Student: This site looks awkward. Much of it is greasy and aromatic, which calls for apolar side chains, yet charged residues sit among the greasy ones, and exposed strand backbone wants hydrogen-bond partners. How does a binder serve all of that at once?

Tutor: That is the problem to work through. The target is oxidation resistance protein 1 from Otomorpha, perhaps only one domain of it, and the binder is a nanobody. The structures and the binding outcomes here all come from computer modelling; nothing was measured at the bench.

Student: Then here are the sequences, with residues counted straight along each chain.
Target: MADHDCCTLVIIRDNHEQVFGAFCTAPLKISSLYYGTGQSFLYSFAPHLEVYKWTFTNSYFIKGSKEYLAFGGGGGHFGLWLCGDLNRGRSQKCETFNNDLLSFTEDFFIDAVEVWALV
Starting nanobody: QVQLQESGGGLVQPGGSLTLSCAASGYTYREAITGWFRQAPGKENEGVAAIMFRDGSTTYADSVKGRFTISRDNAKDTVYLRMNSLKPEDTAIYYCASLGYDSQDEPYTIYWGQGTQVTVSS

Predicted starting complex, target first:
């Protein structure tokens, strides 16, 4: 625990072969409260490259449990939501990042997930 | 500093082939994703192909599936785009881009190359 105070990069390739994800300014953890900082962002990389940065509207960066992991919030929407088993996810426009849908559809199946921890 | 340099562009006849290279240097930590993007005159930039570093998985634009192949040579820190069956509509400046990390004082960010011209003349 004490040797891990780095950022986390999450990379997803979905069933439509799109690549997108989130950058978090904290190690991923189970927390019923939001955590992370405004240096967190959502991104799409393929087919369209876009970075969705903090809107300063709220501080709802990251939260999750064993049942899910979510990035960005507000208005009842998560910018990126991943089921705990990592089989599927959802993306909606959220207040934190004012993002477009990260996938072609709100709901998607996950083909691959990578999590990179930096120290 | 992270630097990306494309090479391999040129003039080719329809049906021909080219291989583009994107050589990377300066990463403190390996890039997570590298992709190829292209911009034709008067058109918006569009993604062509991407490869994820750790598991090697790839994705392609529908317009190039079956014709283009992205690959990576880890020993050379180089990503390739092999383009076969080229068509006039493939004419564009091709850019590589990566989601990578420079340990100076930046978190993950996007790095772009300067581009290489591909012209497919009819």
């Amino acid at each position: 625990m004490a040797d891990h105070d780095c950022c986390t990069l999450v990379i997803i390739r979905d069933n439509h072969e799109q690549v997108f994800g989130a950058f978090c300014t904290a190690p991923l953890k189970i927390s019923s409260l939001y955590y992370g900082t405004g240096q967190s962002f959502l991104y799409s990389f393929a087919p369209h490259l876009e970075v969705y940065k903090w809107t300063f509207t709220n501080s709802y960066f990251i939260k999750g449990s064993k049942e899910y992991l979510a990035f960005g919030g507000g208005g009842g929407h998560f910018g990126l939501w991943l089921c705990g088993d990592l089989n599927r996810g959802r993306s909606q426009k959220c207040e934190t990042f004012n993002n477009d849908l990260l996938s072609f559809t709100e709901d998607f199946f996950i083909d691959a997930v990578e999590v990179w921890a930096l120290v | 500093q992270v630097q990306l340099q494309e090479s391999g562009g040129g003039l080719v006849q329809p049906g021909g082939s080219l291989t583009l290279s994107c050589a990377a240097s300066g990463y403190t930590y390996r890039e997570a994703i590298t992709g190829w993007f292209r911009q034709a005159p008067g058109k918006e930039n569009e993604g062509v192909a991407a490869i994820m570093f750790r598991d090697g998985s790839t994705t392609y634009a529908d317009s190039v599936k079956g014709r283009f192949t992205i690959s990576r040579d880890n020993a050379k820190d180089t990503v390739y785009l092999r383009m076969n069956s080229l068509k006039p509509e493939d004419t564009a400046i091709y850019y590589c881009a990566s989601l990578g990390y420079d340990s100076q004082d930046e978190p993950y960010t996007i790095y772009w190359g300067q581009g290489t011209q591909v012209t497919v003349s009819s």
The starting nanobody is our first current lead. Take M52H, in CDR2. Is it likely to strengthen binding?

Tutor: No, it probably weakens it, and by a wide margin. In the lead, the binder's Met52 packs against the target's Ile11, Arg13 and Glu114. The model finds no reliable placement for His52, so there are no new contacts to read. One plausible reason is that histidine is more polar than methionine and gives up greasy contact beside Ile11. Met52 stays.

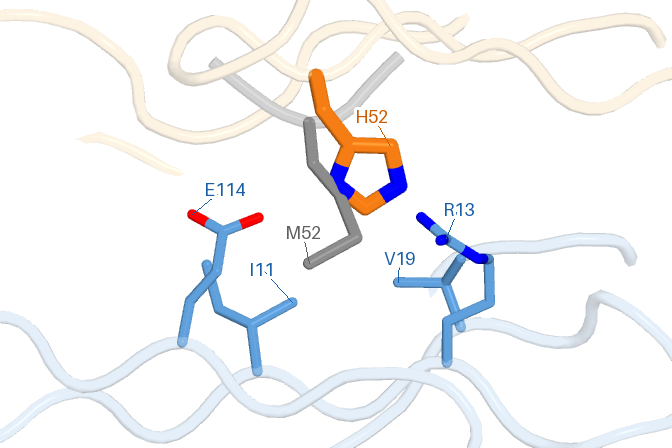
M52H, with the old Met52 side chain in gray, the new His52 in orange, and the target's Ile11, Arg13, Val19 and Glu114 in blue. Each close-up shows one of several predicted models, with close polar atoms joined by dashes; the text goes by what most predictions agree on, which may be fewer bonds.

Student: Next is I33Y, in CDR1. Where does that mutant land relative to the current lead?

Tutor: Far below it, by prediction. Ile33 of the binder rests on the target's Ile11 and Phe45, an apolar patch. Tyr33 has no trustworthy modelled position, so its contacts are unknown. Tyrosine is bulkier and carries a polar hydroxyl, and either feature may suit this patch poorly. The lead keeps Ile33.

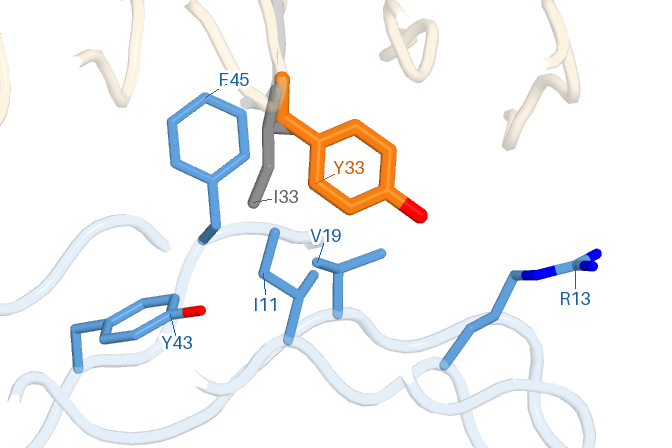
I33Y, shown with the target's Ile11, Arg13, Val19, Tyr43 and Phe45.

Student: Now A97W, at the start of CDR3. Should it be considered a gain-of-binding variant?

Tutor: No, it is predicted to lose binding, and heavily. The binder's Ala97 makes only slight contact with the target's Phe45 and Leu49. Tryptophan could in principle offer those residues more surface, but the model can't place Trp97 with confidence. The likely trouble is size: a very large side chain replaces a very small one. Ala97 is retained.

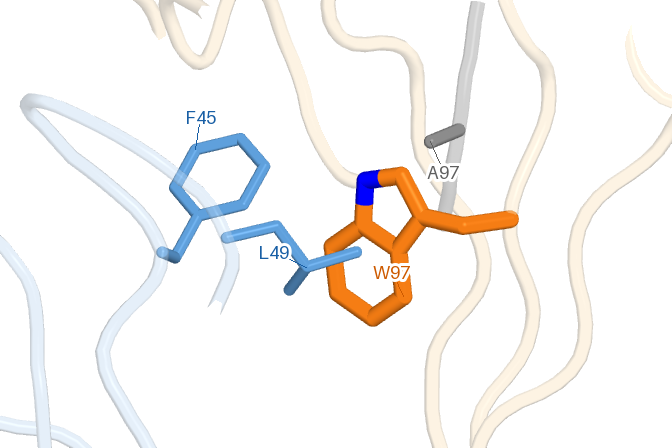
A97W, shown with the target's Phe45 and Leu49.

Student: The next mutant carries three mutations: Y29R in CDR1, plus Y108Q and I110L in CDR3. Is the set likely to strengthen binding?

Tutor: No, it probably weakens it a great deal. Before the change, the binder's Tyr29 packs on the target's Leu118, Tyr108 on Leu9, Phe23 and Leu118, and Ile110 on Phe45 and Leu49. None of the three replacements gets a dependable pose. Arginine and glutamine both bring polarity to apolar surroundings, which may hurt, but the mutations came together and the blame can't be divided. All three are dropped.

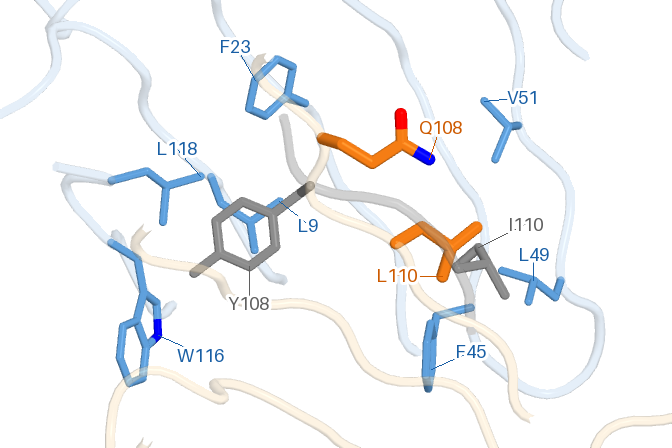
Y108Q and I110L, shown with the target's Leu9, Phe23, Phe45, Leu49, Val51, Trp116 and Leu118.

Student: Back to CDR2 with R54Q. Where does it land relative to the current lead?

Tutor: Below it, according to the model, though not as far below as the mutants so far. Arg54 of the binder packs on the target's Glu114 and Trp116, and its side chain hydrogen-bonds to the backbone of Val115. Gln54 keeps the packing but loses that hydrogen bond. It also lacks arginine's positive charge near the acidic Glu114. Those losses probably account for the drop, so Arg54 remains.

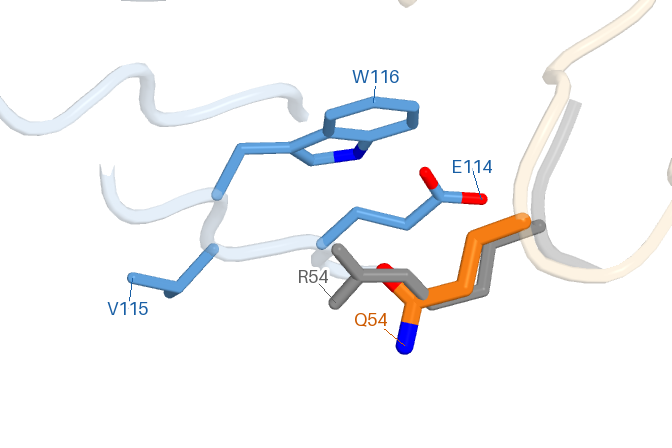
R54Q, shown with the target's Glu114, Val115 and Trp116.

Student: I110N changes CDR3 position 110 by itself. Should it be considered a gain-of-binding variant?

Tutor: No, the prediction is a large loss of binding. Ile110 of the binder sits against the target's Phe45 and Leu49, both apolar. Asn110 has no confident position in the model. Putting a polar amide where a greasy side chain was is the simplest explanation. Here, unlike in the triple mutant, the result belongs to position 110 alone. Ile110 stays in the lead.

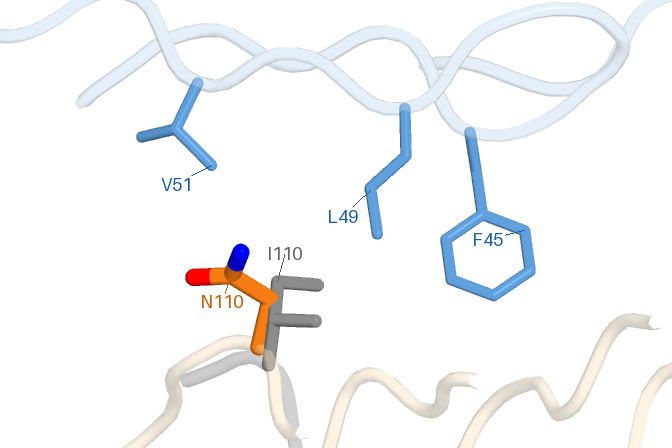
I110N, shown with the target's Phe45, Leu49 and Val51.

Student: Another triple: Y29H and R30K in CDR1, with A97G in CDR3. Is it likely to strengthen binding?

Tutor: No, it probably weakens it, again severely. Tyr29 of the binder packs on the target's Leu118, Arg30 lightly touches Trp116, and Ala97 lightly touches Phe45 and Leu49. The model is unsure where any of the new side chains goes. Losing tyrosine's contact with Leu118 may matter, but nothing here separates the three mutations. None is carried forward.

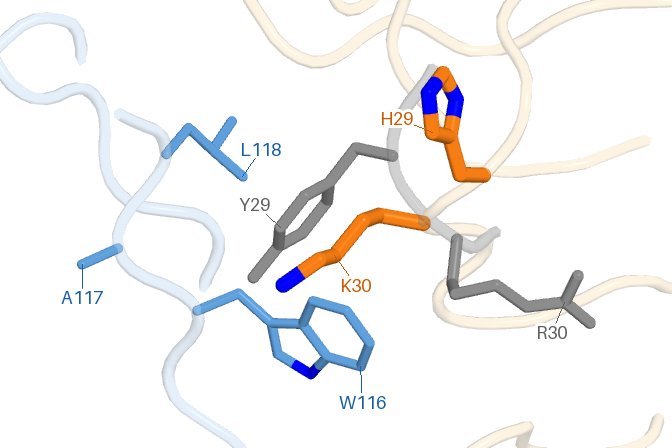
Y29H and R30K, shown with the target's Trp116, Ala117 and Leu118.

Student: What about S57V, in CDR2? Where does that mutant land?

Tutor: Above the current lead, by prediction, so it becomes the new lead. Ser57 of the binder only grazes the target's Arg13, whereas Val57 packs on both Arg13 and Ala112. Its neighbours gain contacts too: the backbones of Arg54 and Thr58 now hydrogen-bond to Glu114 and Arg13 respectively, and Asp55 packs on Glu114. Valine's larger apolar surface probably helps here.

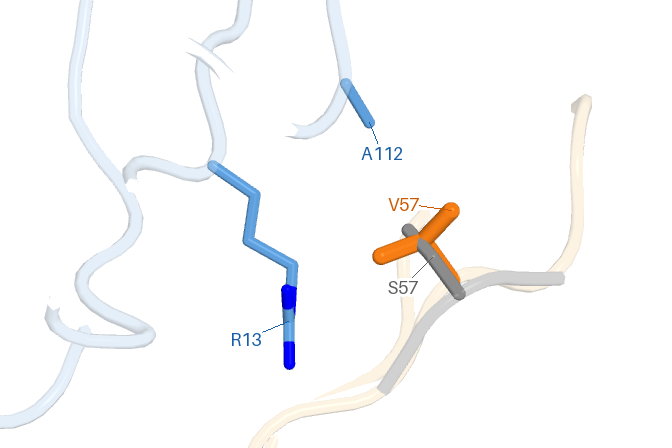
S57V, shown with the target's Arg13 and Ala112.

Student: With Val57 in place, consider Y108A in CDR3. Should it be considered a gain-of-binding variant?

Tutor: Yes, it is predicted to gain binding, and it becomes the current lead. That is surprising from the contacts alone. Tyr108 of the binder packs on the target's Leu9, Phe23 and Leu118, while Ala108 keeps only Phe23. Perhaps a small side chain is simply easier to accommodate here, but the listed contacts don't explain the gain.

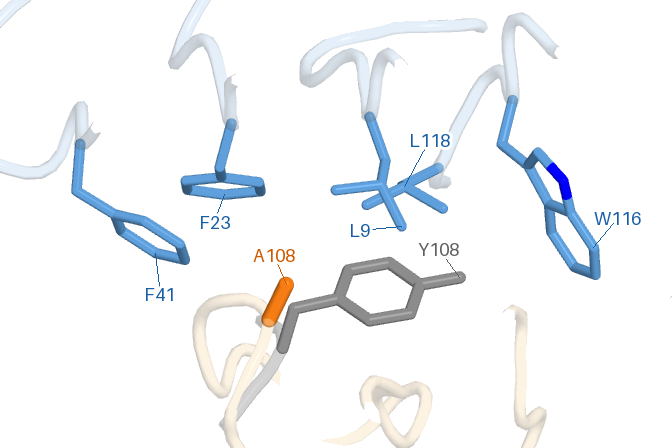
Y108A, shown with the target's Leu9, Phe23, Phe41, Trp116 and Leu118.

Student: S103R is also in CDR3. Is it likely to strengthen binding?

Tutor: No, it is probably neutral. Neither Ser103 nor Arg103 of the binder holds a steady contact with the target in the model. Adding a long, charged side chain therefore changes little, presumably because it has no partner within reach. The lead keeps Ser103.

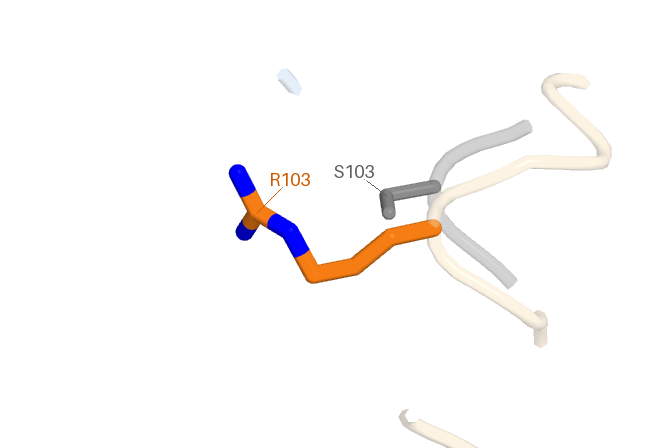
S103R, with no target residue close enough to be drawn.

Student: Still in CDR3, P107M. Where does it land relative to the current lead?

Tutor: Above it, the model suggests, and Met107 is carried forward. Pro107 of the binder packs on the target's Phe23. Met107 keeps that contact and adds Gln39, while the binder's Tyr101 now packs on Phe23 as well. Methionine's longer apolar side chain probably gives it the extra reach.

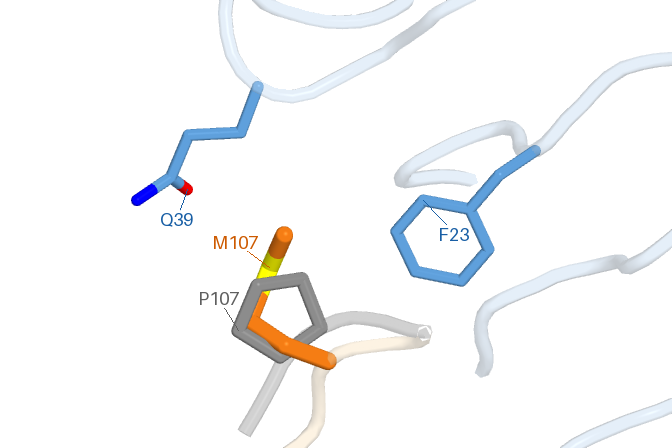
P107M, shown with the target's Phe23 and Gln39.

Student: In CDR1, A32W puts a big aromatic ring at the interface. Should it be considered a gain-of-binding variant?

Tutor: No, it is predicted to lose binding. Yet Trp32 makes more contacts: Ala32 of the binder packs on the target's Trp116, while Trp32 reaches Leu9, Ile11 and Leu118 too. Elsewhere, the backbone of the binder's Asp55 loses its hydrogen bond to Glu114. That loss may be part of the cost of fitting such a bulky group, though the contacts don't settle it. Ala32 stays.

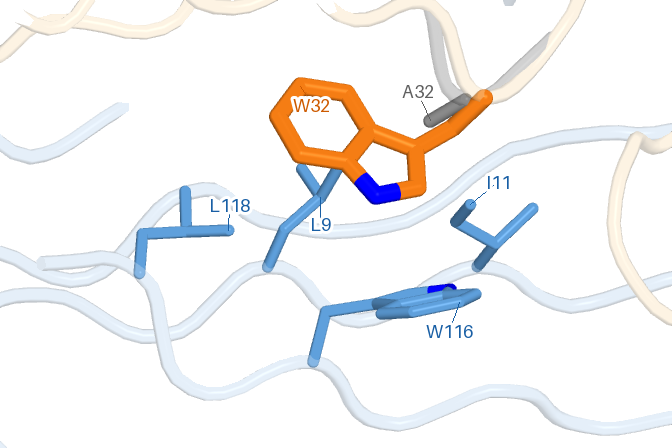
A32W, shown with the target's Leu9, Ile11, Trp116 and Leu118.

Student: I33V returns to position 33 with a smaller change. Is it likely to strengthen binding?

Tutor: No, it is probably neutral. In the current lead, Ile33 of the binder packs on the target's Ile11, Val19, Tyr43 and Phe45. Val33 keeps only Phe45, though the binder's Ala32 picks up Ile11. Valine is slightly smaller but just as apolar, so the patch may tolerate the swap. With no predicted gain, Ile33 is kept.

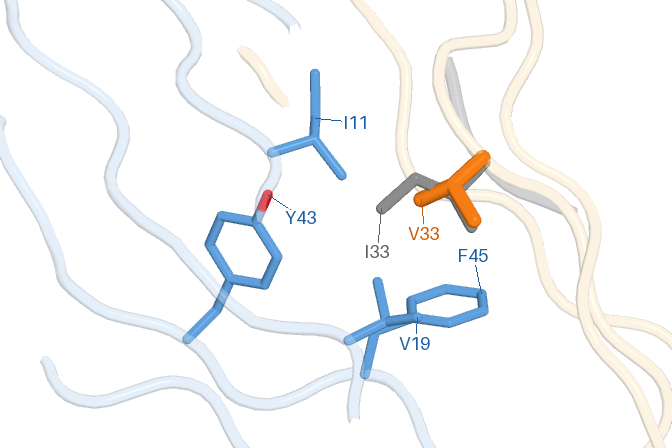
I33V, shown with the target's Ile11, Val19, Tyr43 and Phe45.

Student: Now three together: I33L in CDR1, D55S in CDR2 and I110V in CDR3. Where does this mutant land?

Tutor: Above the current lead, by prediction, so all three are carried forward. Leu33 of the binder still packs on the target's Ile11, Val19 and Phe45, losing only Tyr43. Val110 keeps Leu49 but gives up Phe45. At position 55, the backbone hydrogen bond to Glu114 survives, and serine's side chain adds another in place of aspartate's like charge. Elsewhere, Thr59 now packs on Val19, and the side chain of Tyr101 hydrogen-bonds to the backbone of Val119. Relieving the repulsion at Glu114 is an attractive explanation, but the gain belongs to the set, not to any one mutation.

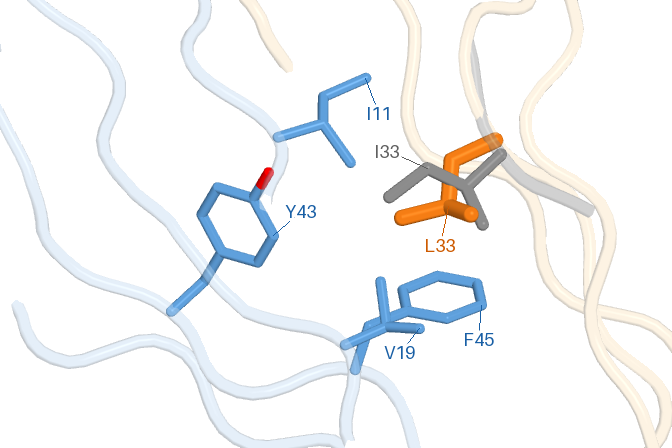
I33L, shown with the target's Ile11, Val19, Tyr43 and Phe45.

Student: And G35I, at the end of CDR1? Should it be considered a gain-of-binding variant?

Tutor: No, it is predicted to lose binding, by a large margin. Gly35 of the binder merely brushes the target's Phe45, while Ile35 packs on it. Leu99 also gains Phe41, and Val110 gains Val51. Against that, Phe37 loses Phe45, and both Tyr101 and Met107 lose Phe23. A bulky side chain in glycine's place probably disturbs its neighbours. Gly35 remains.

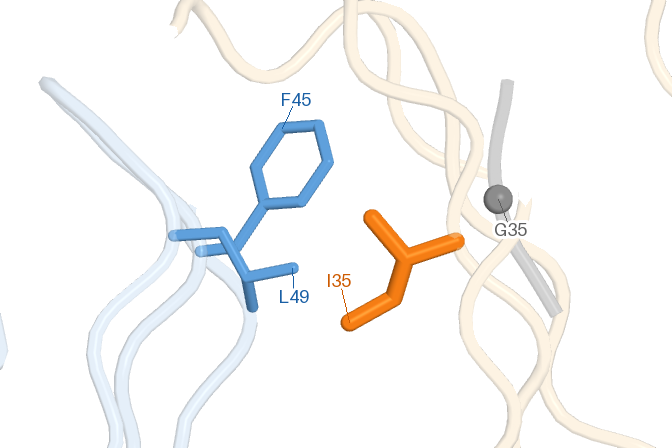
G35I, shown with the target's Phe45 and Leu49.

Student: So which design is the overall best?

Tutor: The one carrying S57V, Y108A, P107M, I33L, D55S and I110V. It is predicted to bind far better than the starting nanobody, and its modelled interface is confident.
Final nanobody: QVQLQESGGGLVQPGGSLTLSCAASGYTYREALTGWFRQAPGKENEGVAAIMFRSGVTTYADSVKGRFTISRDNAKDTVYLRMNSLKPEDTAIYYCASLGYDSQDEMATVYWGQGTQVTVSS

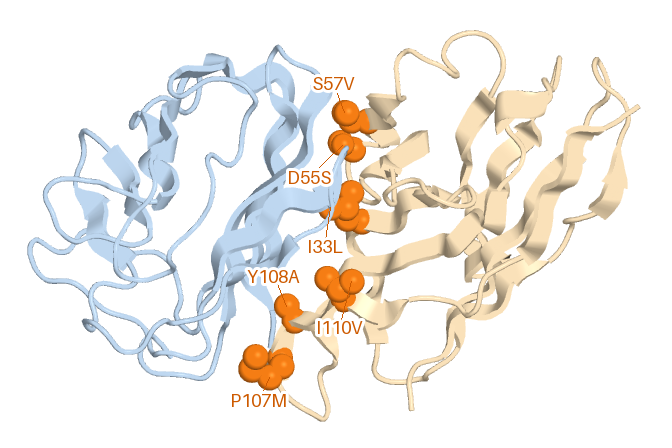
The whole final complex, with the target in pale blue, the binder in pale orange, and the side chains that differ from the start as orange spheres.

Student: What does this target want from a binder, then?

Tutor: The predictions favor medium-sized apolar side chains over its greasy patches. At binder position 33, isoleucine and valine come out level, leucine sits in the best design, and tyrosine does badly. At 110, isoleucine and valine both appear in leads, while asparagine alone is very costly; leucine was seen only within a failing set, so it stays open. Met52, Val57 and Met107 are each favored over the one alternative tried.

Near the target's Glu114, keep Arg54, whose side chain also bonds to the backbone of Val115. Ser55 avoids a like charge there, though its own contribution is unproven. Thr59, bonded to the backbone of Glu17, and Lys65, in a salt bridge with Glu17, also look worth keeping, although neither was varied.

Avoid bulk where the binder is small: tryptophan at 32 or 97 and isoleucine at 35 all lose predicted binding, and alanine beats tyrosine at 108. Position 29 changed only within failing sets, so keeping its tyrosine is merely cautious. Position 103 seems to matter little. Above all, don't just add contacts: Trp32 gains several and still falls, while Ala108 loses some and rises.